# Swapping side chains on a minibinder for HoxW

The target is HoxW, the [NiFe] hydrogenase HoxFUYH(E) maturation factor from a Gammaproteobacteria bacterium.

Target sequence: MPEPLVAPEPTKPILIFAYGNPSRGDDALGPALLQRLAEKIEHSDLHTGVELLTDFQLQIEHALDMENRRQVIFVDASITPEKAFSFSLLEGEKDDSYSSHAMSPEALLNLFQQLHPDDSTEVFLLAIRGYRFDLGQPLTGQAEINLEQAVDYIYQRLLSTA

Starting binder: MKKRPFLKVAKNLSPEEYEEYKKEFLEERIEAIEIRLERFEKELPEIKEELEKASPENKEEIEKILELHKEQIKRQKEKLEKLKAMR

Predicted complex (target, then binder):
């Protein structure tokens, strides 16, 4: 009897999903972090265990990207952190009354948990403090400083937990 | 617009219902990227206007933003082709 075909390549255990519109000022913080982090990972062994994904915004289908991960880190720009960034364990929140065009990371996590109630994936949010979000404008100077601090933080975390 | 007949608690879904739900994720992803590409294409001339209005000190940075915007369009088109091939 013929054996099954070759198994698909295994999913990388760590997903970093950064989102934002790089054409709208400090909303570029998420995509910018991924660009900087990709350069650092290229020079280390981390690239075999860390997947970097980016998108304009979170959508319901991104629950599929969370499957089969040990850890997921969402990255976005936010006006709420009091310091350069905040890093925290994400808790799911129901949000089915809102638009289907964009989801909060809490709502996406809630959906993922409903689909996979026995999954032990750890999910975090890295929120980088931003200030201005106008189309066609660069990162603010302070957002650039915050970005470098967030990149350093995540890179060191990956080195210590990979 | 809303295709959420499968947003039940996942443990209540049969294997067949779960596979159908995953197929609908793919279609929603494709549609979202198509809508995003239309927006990005419309934004391109707006960013070119910002570049024309830019002060000398900001011109180089806004040129970089324009190139990033073009590259994002390219990446989204490539992602769209990959997803359509998974249908």
């Amino acid at each position: 009897m013929p054996e099954p075909l070759v198994a698909p390549e295994p999913t990388k255990p760590i997903l970093i999903f950064a989102y934002g519109n790089p054409s709208r000022g400090d909303d570029a913080l998420g995509p910018a972090l991924l660009q900087r982090l990709a350069e650092k990972i290229e020079h280390s062994d981390l690239h075999t265990g860390v997947e970097l994904l980016t998108d304009f915004q979170l959508q319901i289908e991104h629950a599929l990207d969370m499957e089969n991960r040990r850890q997921v880190i969402f990255v976005d720009a936010s006006i709420t952190p009091e310091k350069a960034f905040s890093f925290s364990l994400l808790e799911g929140e129901k949000d089915d009354s809102y638009s289907s065009h964009a989801m909060s990371p809490e709502a996406l996590l809630n959906l993922f948990q409903q689909l996979h109630p026995d999954d032990s994936t750890e999910v975090f949010l890295l929120a980088i403090r931003g200030y201005r979000f106008d189309l066609g404008q660069p990162l603010t100077g302070q957002a650039e400083i915050n970005l470098e601090q967030a990149v350093d933080y995540i890179y060191q975390r990956l080195l210590s937990t990979a | 617009m809303k295709k959420r007949p499968f947003l039940k608690v996942a443990k209540n879904l049969s294997p067949e219902e779960y596979e159908e739900y995953k197929k609908e994720f793919l279609e929603e992803r494709i549609e979202a990227i198509e809508i995003r590409l239309e927006r990005f294409e419309k934004e391109l001339p707006e960013i070119k206007e910002e570049l024309e209005k830019a002060s000398p000190e900001n011109k180089e940075e806004i040129e970089k933003i324009l190139e990033l915007h073009k590259e994002q369009i390219k990446r989204q088109k490539e992602k769209l082709e990959k997803l359509k091939a998974m249908r």

Every structure and binding effect here is a computational prediction, with no measurements behind it.

## Q76Y

What happens when Gln76, in the binder's second helix and just within reach of the target's Asp55, becomes tyrosine? The swap is predicted to stabilize the complex, and this mutant becomes the template on which further swaps are made.

Tyr76 only brushes the target's Phe56, but the binder shifts, and its Arg36 gains a hydrogen bond to the backbone of the target's Leu58. The benefit may come from this repositioning.

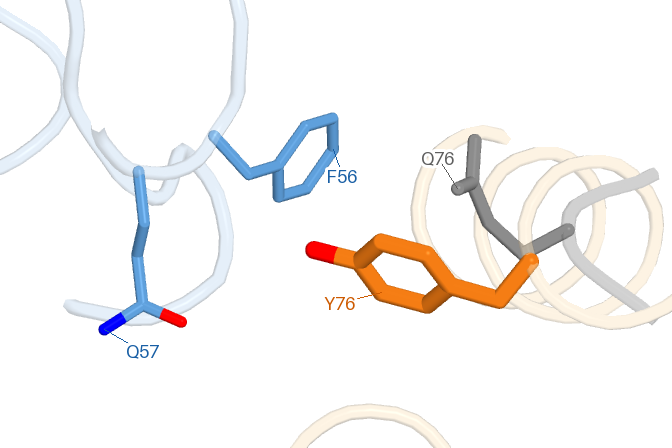
Q76Y near the target's Phe56 and Gln57, with the old side chain in gray, the new one in orange and target residues in blue. Only one of the repeated predictions is pictured each time, with dashes for its possible hydrogen bonds; the text counts only contacts that most of the models share.

## R4W, R39K and K79E

The binder's Arg4, in its N-terminal loop, has no stable partner, Arg39 in the first helix grazes the target's Gln57 and His101, and Lys79 in the second forms a salt bridge with the target's Glu61. What does replacing all three do? The combination is predicted to be neutral, so the template stays.

In a shifted pose, Trp4 lies against the target's Ile60, Leu111 and Leu115, and Lys39 meets its Phe56, while Glu79 loses the salt bridge. Gains and losses may cancel.

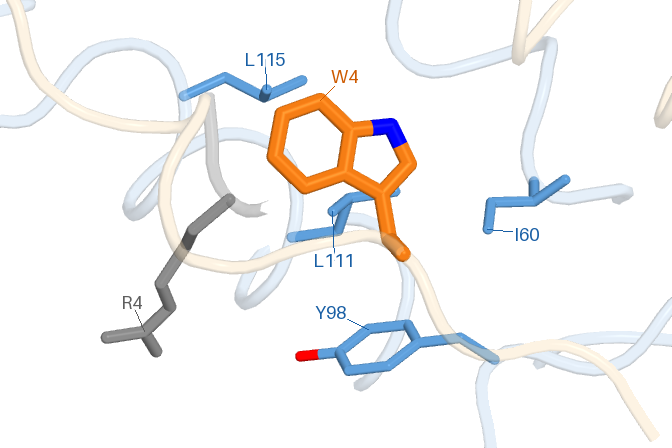
R4W with the target's Ile60, Tyr98, Leu111 and Leu115.

## K22E, E28M and E43M

Along the binder's first helix, Lys22 skims the target's Leu64, Glu28 rests on Ile60, and Glu43 pairs with Arg24 while touching Leu135. How does a mutant at all three sites fare? It ranks far lower and is dropped.

No reliable binding arrangement emerges, leaving no new contacts to read. Methionine cannot keep the salt bridge to the target's Arg24, which makes E43M a suspect, though the other swaps may contribute.

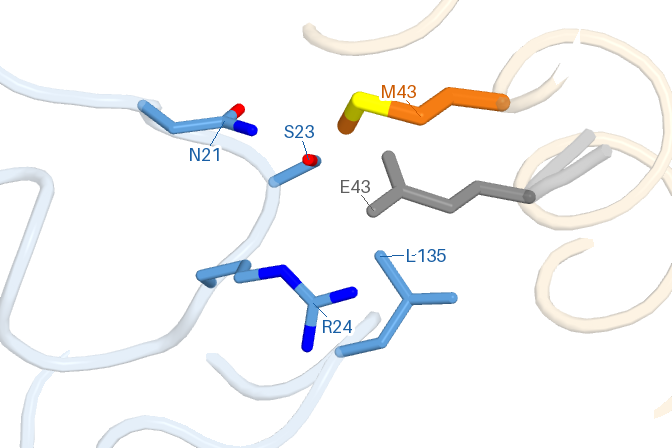
E43M with the target's Asn21, Ser23, Arg24 and Leu135.

## F6Y and F25Y

The binder's Phe6, in the loop, lightly contacts the target's Leu115, and Phe25, in the first helix, nestles against Ile60, Leu111 and Leu115. What does a hydroxyl on each ring do? The pair is predicted to impair binding and is not kept.

The binder moves, and both tyrosines touch the target's Ile60, with Tyr25 trading the leucines for the target's Glu61. A polar tip may be a poor match for that greasy patch.

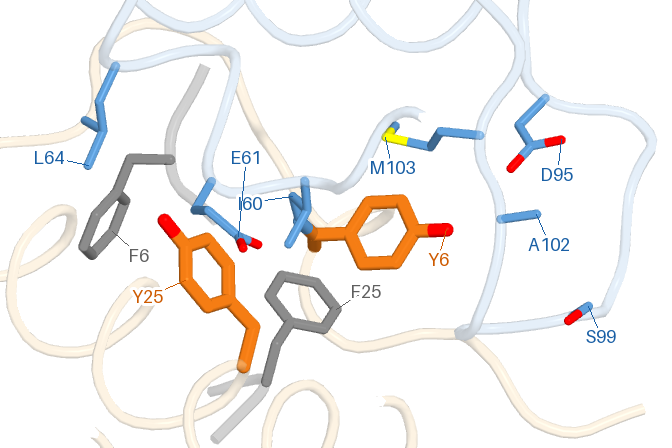
F6Y and F25Y amid target residues including Ile60, Glu61 and Leu64.

## P5T, F40Y and R75K

The binder's Pro5 just reaches the target's Leu115, Phe40 in the first helix leans on the target's Phe56, and Arg75 makes no lasting contact. Do these swaps matter? The mutant outperforms the template in silico and replaces it.

Tyr40 keeps the ring contact and adds a hydrogen bond to the target's Gln57, so this hydroxyl has a partner. Thr5 and Lys75 hold nothing steadily, making F40Y the likeliest contributor, although it is not tested alone. The pose also shifts, letting the binder's Gln72 hydrogen-bond to the target's Asp55.

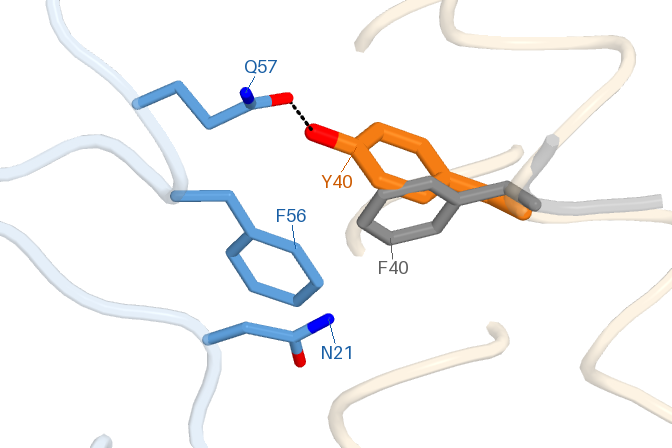
F40Y with the target's Asn21, Phe56 and Gln57.

## K11L and E61L

The binder's Lys11, in the loop, touches the target's Pro117, and the binder's Glu61, in the second helix, touches Pro138. How does leucine do at both sites? This mutant ranks lower, and the template stands.

Leu61 keeps its proline contact, but Leu11 finds no partner. The binder shifts and its first helix loses contacts with the target's Ser100 and His101, which may explain the decline.

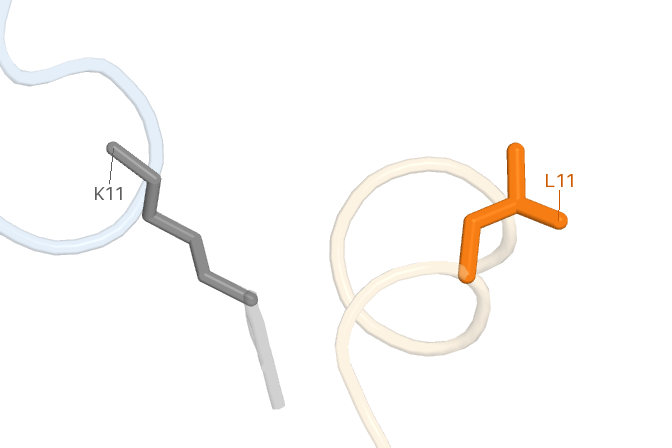
K11L, with no target residue close enough to be drawn.

## K3L, R39S and Y76R

In the template, Lys3 has no steady partner, Arg39 hydrogen-bonds to the target's Gln57, and Tyr76 now hydrogen-bonds to the target's Asp55 and Gln59. What follows from changing them together? The set is predicted to be strongly deleterious and is discarded.

Leu3 reaches the target's Ile60 and Arg76 forms a salt bridge with Asp55, but Ser39 loses touch and the binder's Phe25 leaves Ile60. The new charge pair may not make up for the tyrosine, though no swap can be singled out.

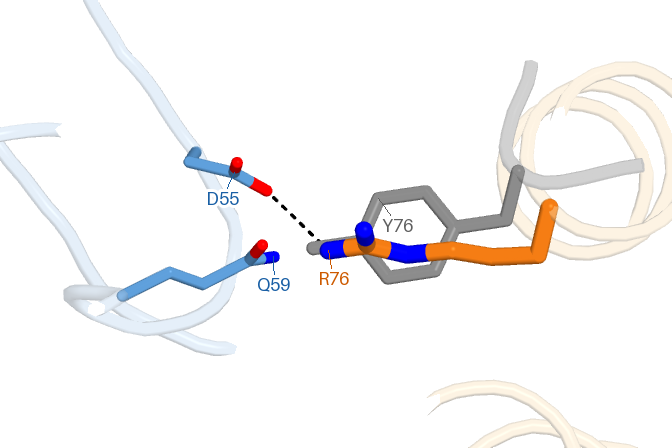
Y76R with the target's Asp55 and Gln59.

## I62W

Ile62, in the binder's second helix, sits at the edge of the target's Gly136. What would tryptophan do there? It is predicted to destabilize the complex substantially, so isoleucine stays.

Trp62 presses on the target's Gly136 and Gln137, and the binder shifts: its Ile47 leaves the target's Leu135, and its Glu50 loses a hydrogen bond to Gln137. The big ring probably pries its neighbors off this target loop.

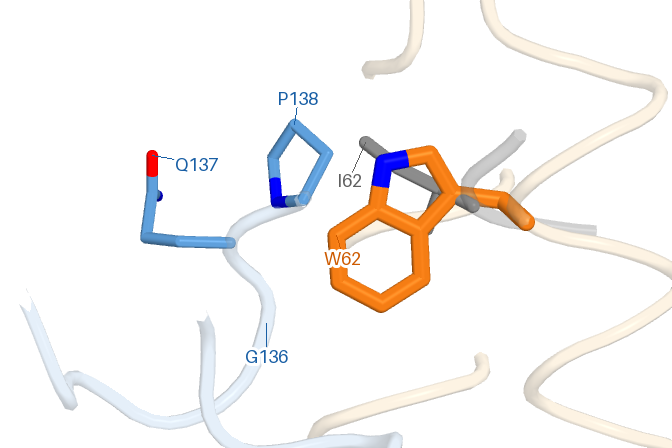
I62W with the target's Gly136, Gln137 and Pro138.

## K3I, A32S and E43R

The binder's Lys3 is still unengaged, Ala32 in the first helix sits against the target's Ser100, and Glu43 holds the target's Arg24 and Leu135. Where does this trio of swaps land? It lands far lower in the ranking and is set aside.

No trustworthy pose is found. Arginine at position 43 would put a positive charge beside the target's Arg24, and both mutants lacking Glu43 lose their pose. That points to the salt bridge, although each carries other swaps.

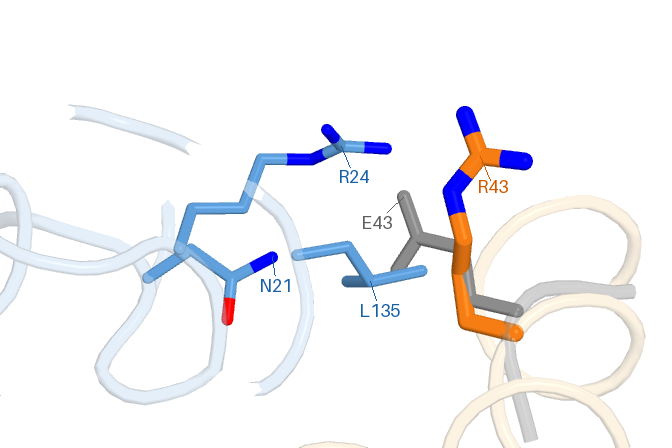
E43R laid onto the earlier pose, with the target's Asn21, Arg24 and Leu135.

## R29M

Arg29, in the binder's first helix, lies against the target's Glu61 without forming a salt bridge. How does methionine compare? It is predicted to improve binding and joins the template.

Met29 touches the target's Ile60 as well as Glu61, and the binder's Glu43 gains a hydrogen bond to the target's Asn21. The arginine's charge seems dispensable here, and a flexible nonpolar chain may fit the edge of Ile60 more easily.

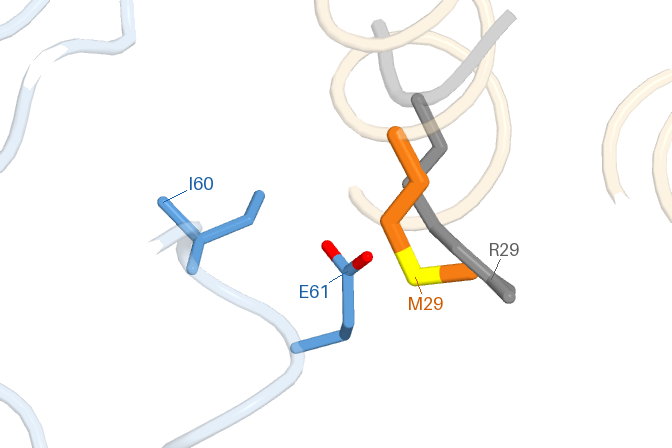
R29M with the target's Ile60 and Glu61.

## A10L and I47L

The binder's Ala10, in the loop, grazes the target's Leu115, while Ile47, in the first helix, contacts Ser23 and Leu135. Does leucine at each make a difference? The mutant ranks about level with the template, which is retained.

Leu10 settles onto the target's Leu115 and Leu47 keeps the same partners. The binder's Glu50 loses its hydrogen bond to the target's Gln137, perhaps offsetting the extra contact.

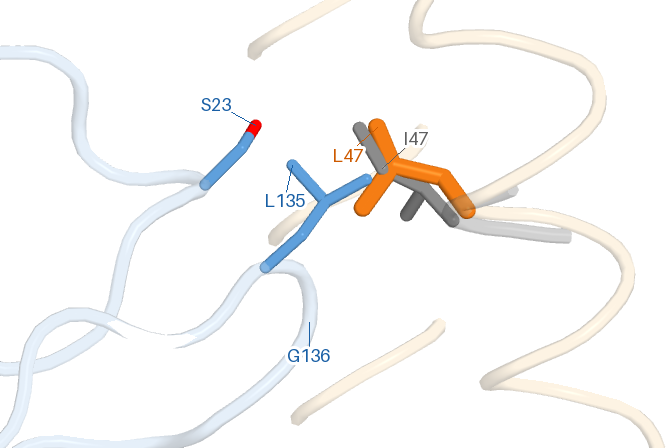
I47L with the target's Ser23, Leu135 and Gly136.

## R4L, E28I and R39E

The binder's Arg4 now forms a salt bridge with the target's Asp96, and Glu28 skims Ile60. Arg39 hydrogen-bonds to the target's Gln57 but sits near the similarly charged Arg24. What comes of swapping all three? Together they are predicted to be beneficial, giving a new template.

Leu4 rests on the target's Tyr98, and their backbones hydrogen-bond. Ile28 spans the target's Ile60, Ser99 and Ser100, while Glu39 only brushes Gln57 but removes the like-charge pairing. Anchoring the loop, adding nonpolar contact and easing repulsion could each help.

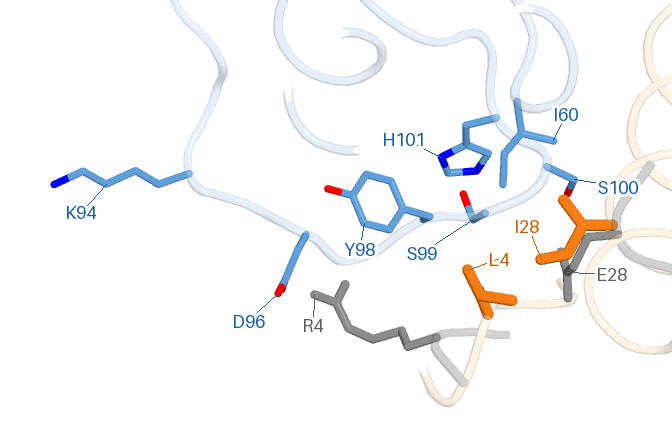
E28I and R4L amid target residues including Ile60, Tyr98, Ser99 and Ser100.

## L4W, L68E and K79E

The binder's Leu4 grips the target's Tyr98, Leu68 in the second helix touches Pro22, and Lys79 pairs with the target's Glu61. How does the complex respond to these swaps? The mutant underperforms by a wide margin in silico and is not adopted.

Trp4 loses the target, Glu68 makes only glancing contacts, and Glu79 faces the negative charge of the target's Glu61. Trp4 and Glu79 both appeared in an earlier neutral mutant, so the cost may lie in L68E or in undoing the loop anchor formed since then.

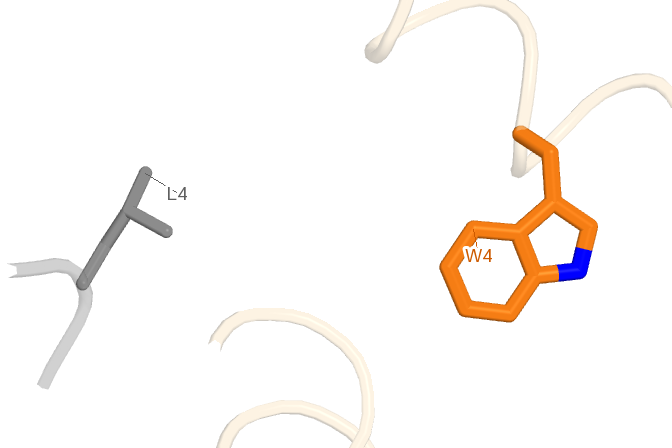
L4W, with no target residue close enough to be drawn.

## V9P and A10L

In the binder's loop, Val9 contacts the target's Pro117 and Ala10 just reaches Leu115. What about proline and leucine side by side? The pair ranks higher, and both swaps enter the template.

Pro9 stays on the target's Pro117, while Leu10 lies against Leu115 and His116 and forms a backbone-to-backbone hydrogen bond with Leu115. A10L gave no net gain alongside I47L, so the rigid proline may help by holding the loop in a suitable shape.

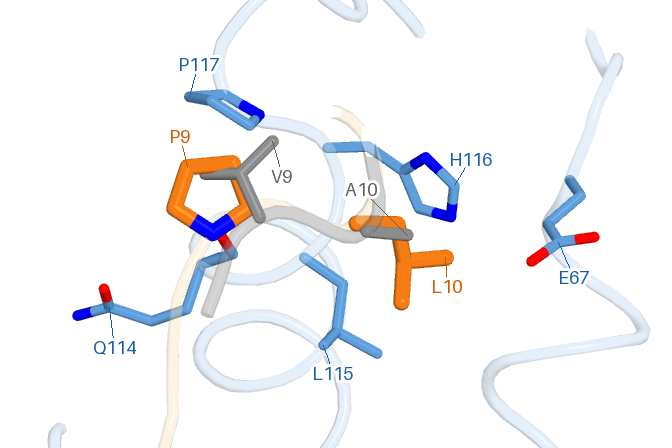
A10L and V9P amid target residues including Leu115, His116 and Pro117.

## K2Y, M29N and N58I

The binder's Lys2 shares a backbone hydrogen bond with the target's Ser100, Met29 touches the target's Glu61, and Asn58 grazes Pro138. Do these swaps move the ranking? They leave it essentially unchanged, and the template stays.

Tyr2 gives up the backbone bond and skims the target's Tyr98, and Ile58 remains peripheral. Asn29 hydrogen-bonds to the backbone of the target's Glu61, suggesting that position 29 can also accept a polar, uncharged residue.

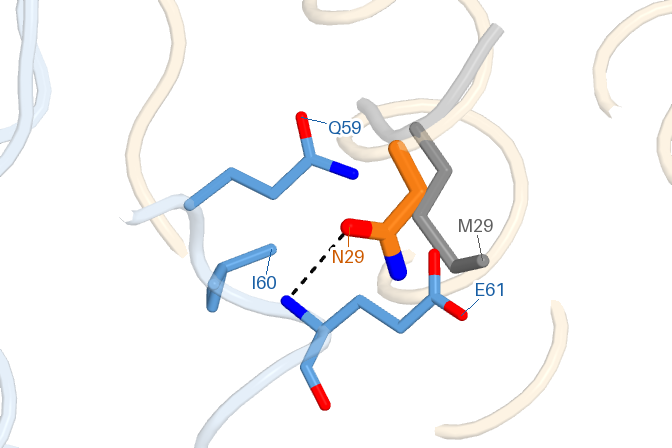
M29N with the target's Gln59, Ile60 and Glu61.

## I65Y

Ile65, in the binder's second helix, sits against the target's Ser23. What does tyrosine do in its place? It is predicted to impair binding severely and is left out.

Tyr65 reaches the target's Asn21 and Phe56 as well as Ser23, but the binder shifts. Its distant loop loses the contact between Pro9 and the target's Pro117, along with the backbone bond from Leu10. The ring probably acts as a wedge.

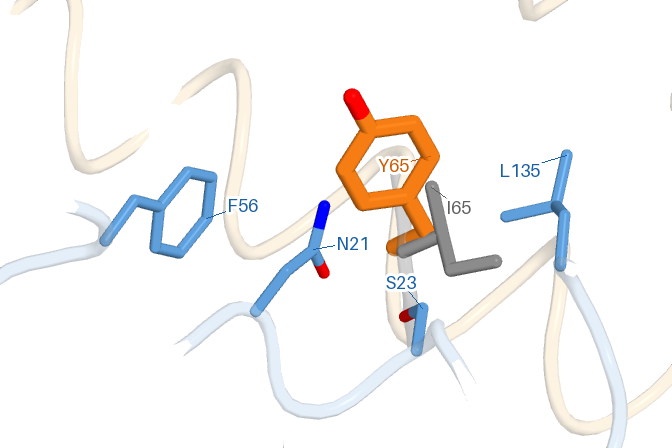
I65Y with the target's Asn21, Ser23, Phe56 and Leu135.

## What HoxW wants from a binder

The best design is the template reached with V9P and A10L. It also carries R4L, P5T, E28I, R29M, R39E, F40Y, R75K and Q76Y, ranks far above the start, and has a confidently predicted interface.

Final binder: MKKLTFLKPLKNLSPEEYEEYKKEFLEIMIEAIEIRLEEYEKELPEIKEELEKASPENKEEIEKILELHKEQIKKYKEKLEKLKAMR

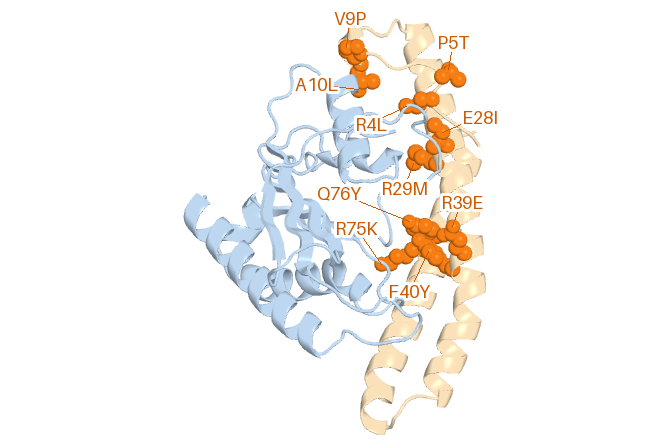
The final complex, with the target in pale blue, the binder in pale orange and side chains that differ from the start as orange spheres.

The predictions favor an N-terminal loop held by backbone hydrogen bonds, from binder positions 2, 4 and 10 to the target's Ser100, Tyr98 and Leu115. Nonpolar side chains at binder positions 4, 7, 9, 10, 25 and 28 cover the target surface around Ile60, Tyr98, Leu115 and Pro117. An uncharged residue suits position 29.

They also favor tyrosines whose hydroxyls have partners: Tyr40 with the target's Gln57, and Tyr76 with Asp55 and Gln59. The binder's Glu43 pairs with the target's Arg24, and Lys79 with the target's Glu61, though the latter seems more negotiable.

The clearest thing to avoid, by these predictions, is a bulky ring at binder position 62 or 65, where isoleucine fares far better. With less certainty, because the swaps came in groups, they also disfavor losing Glu43, placing a positive charge near the target's Arg24, and adding unpartnered hydroxyls to the hydrophobic patch.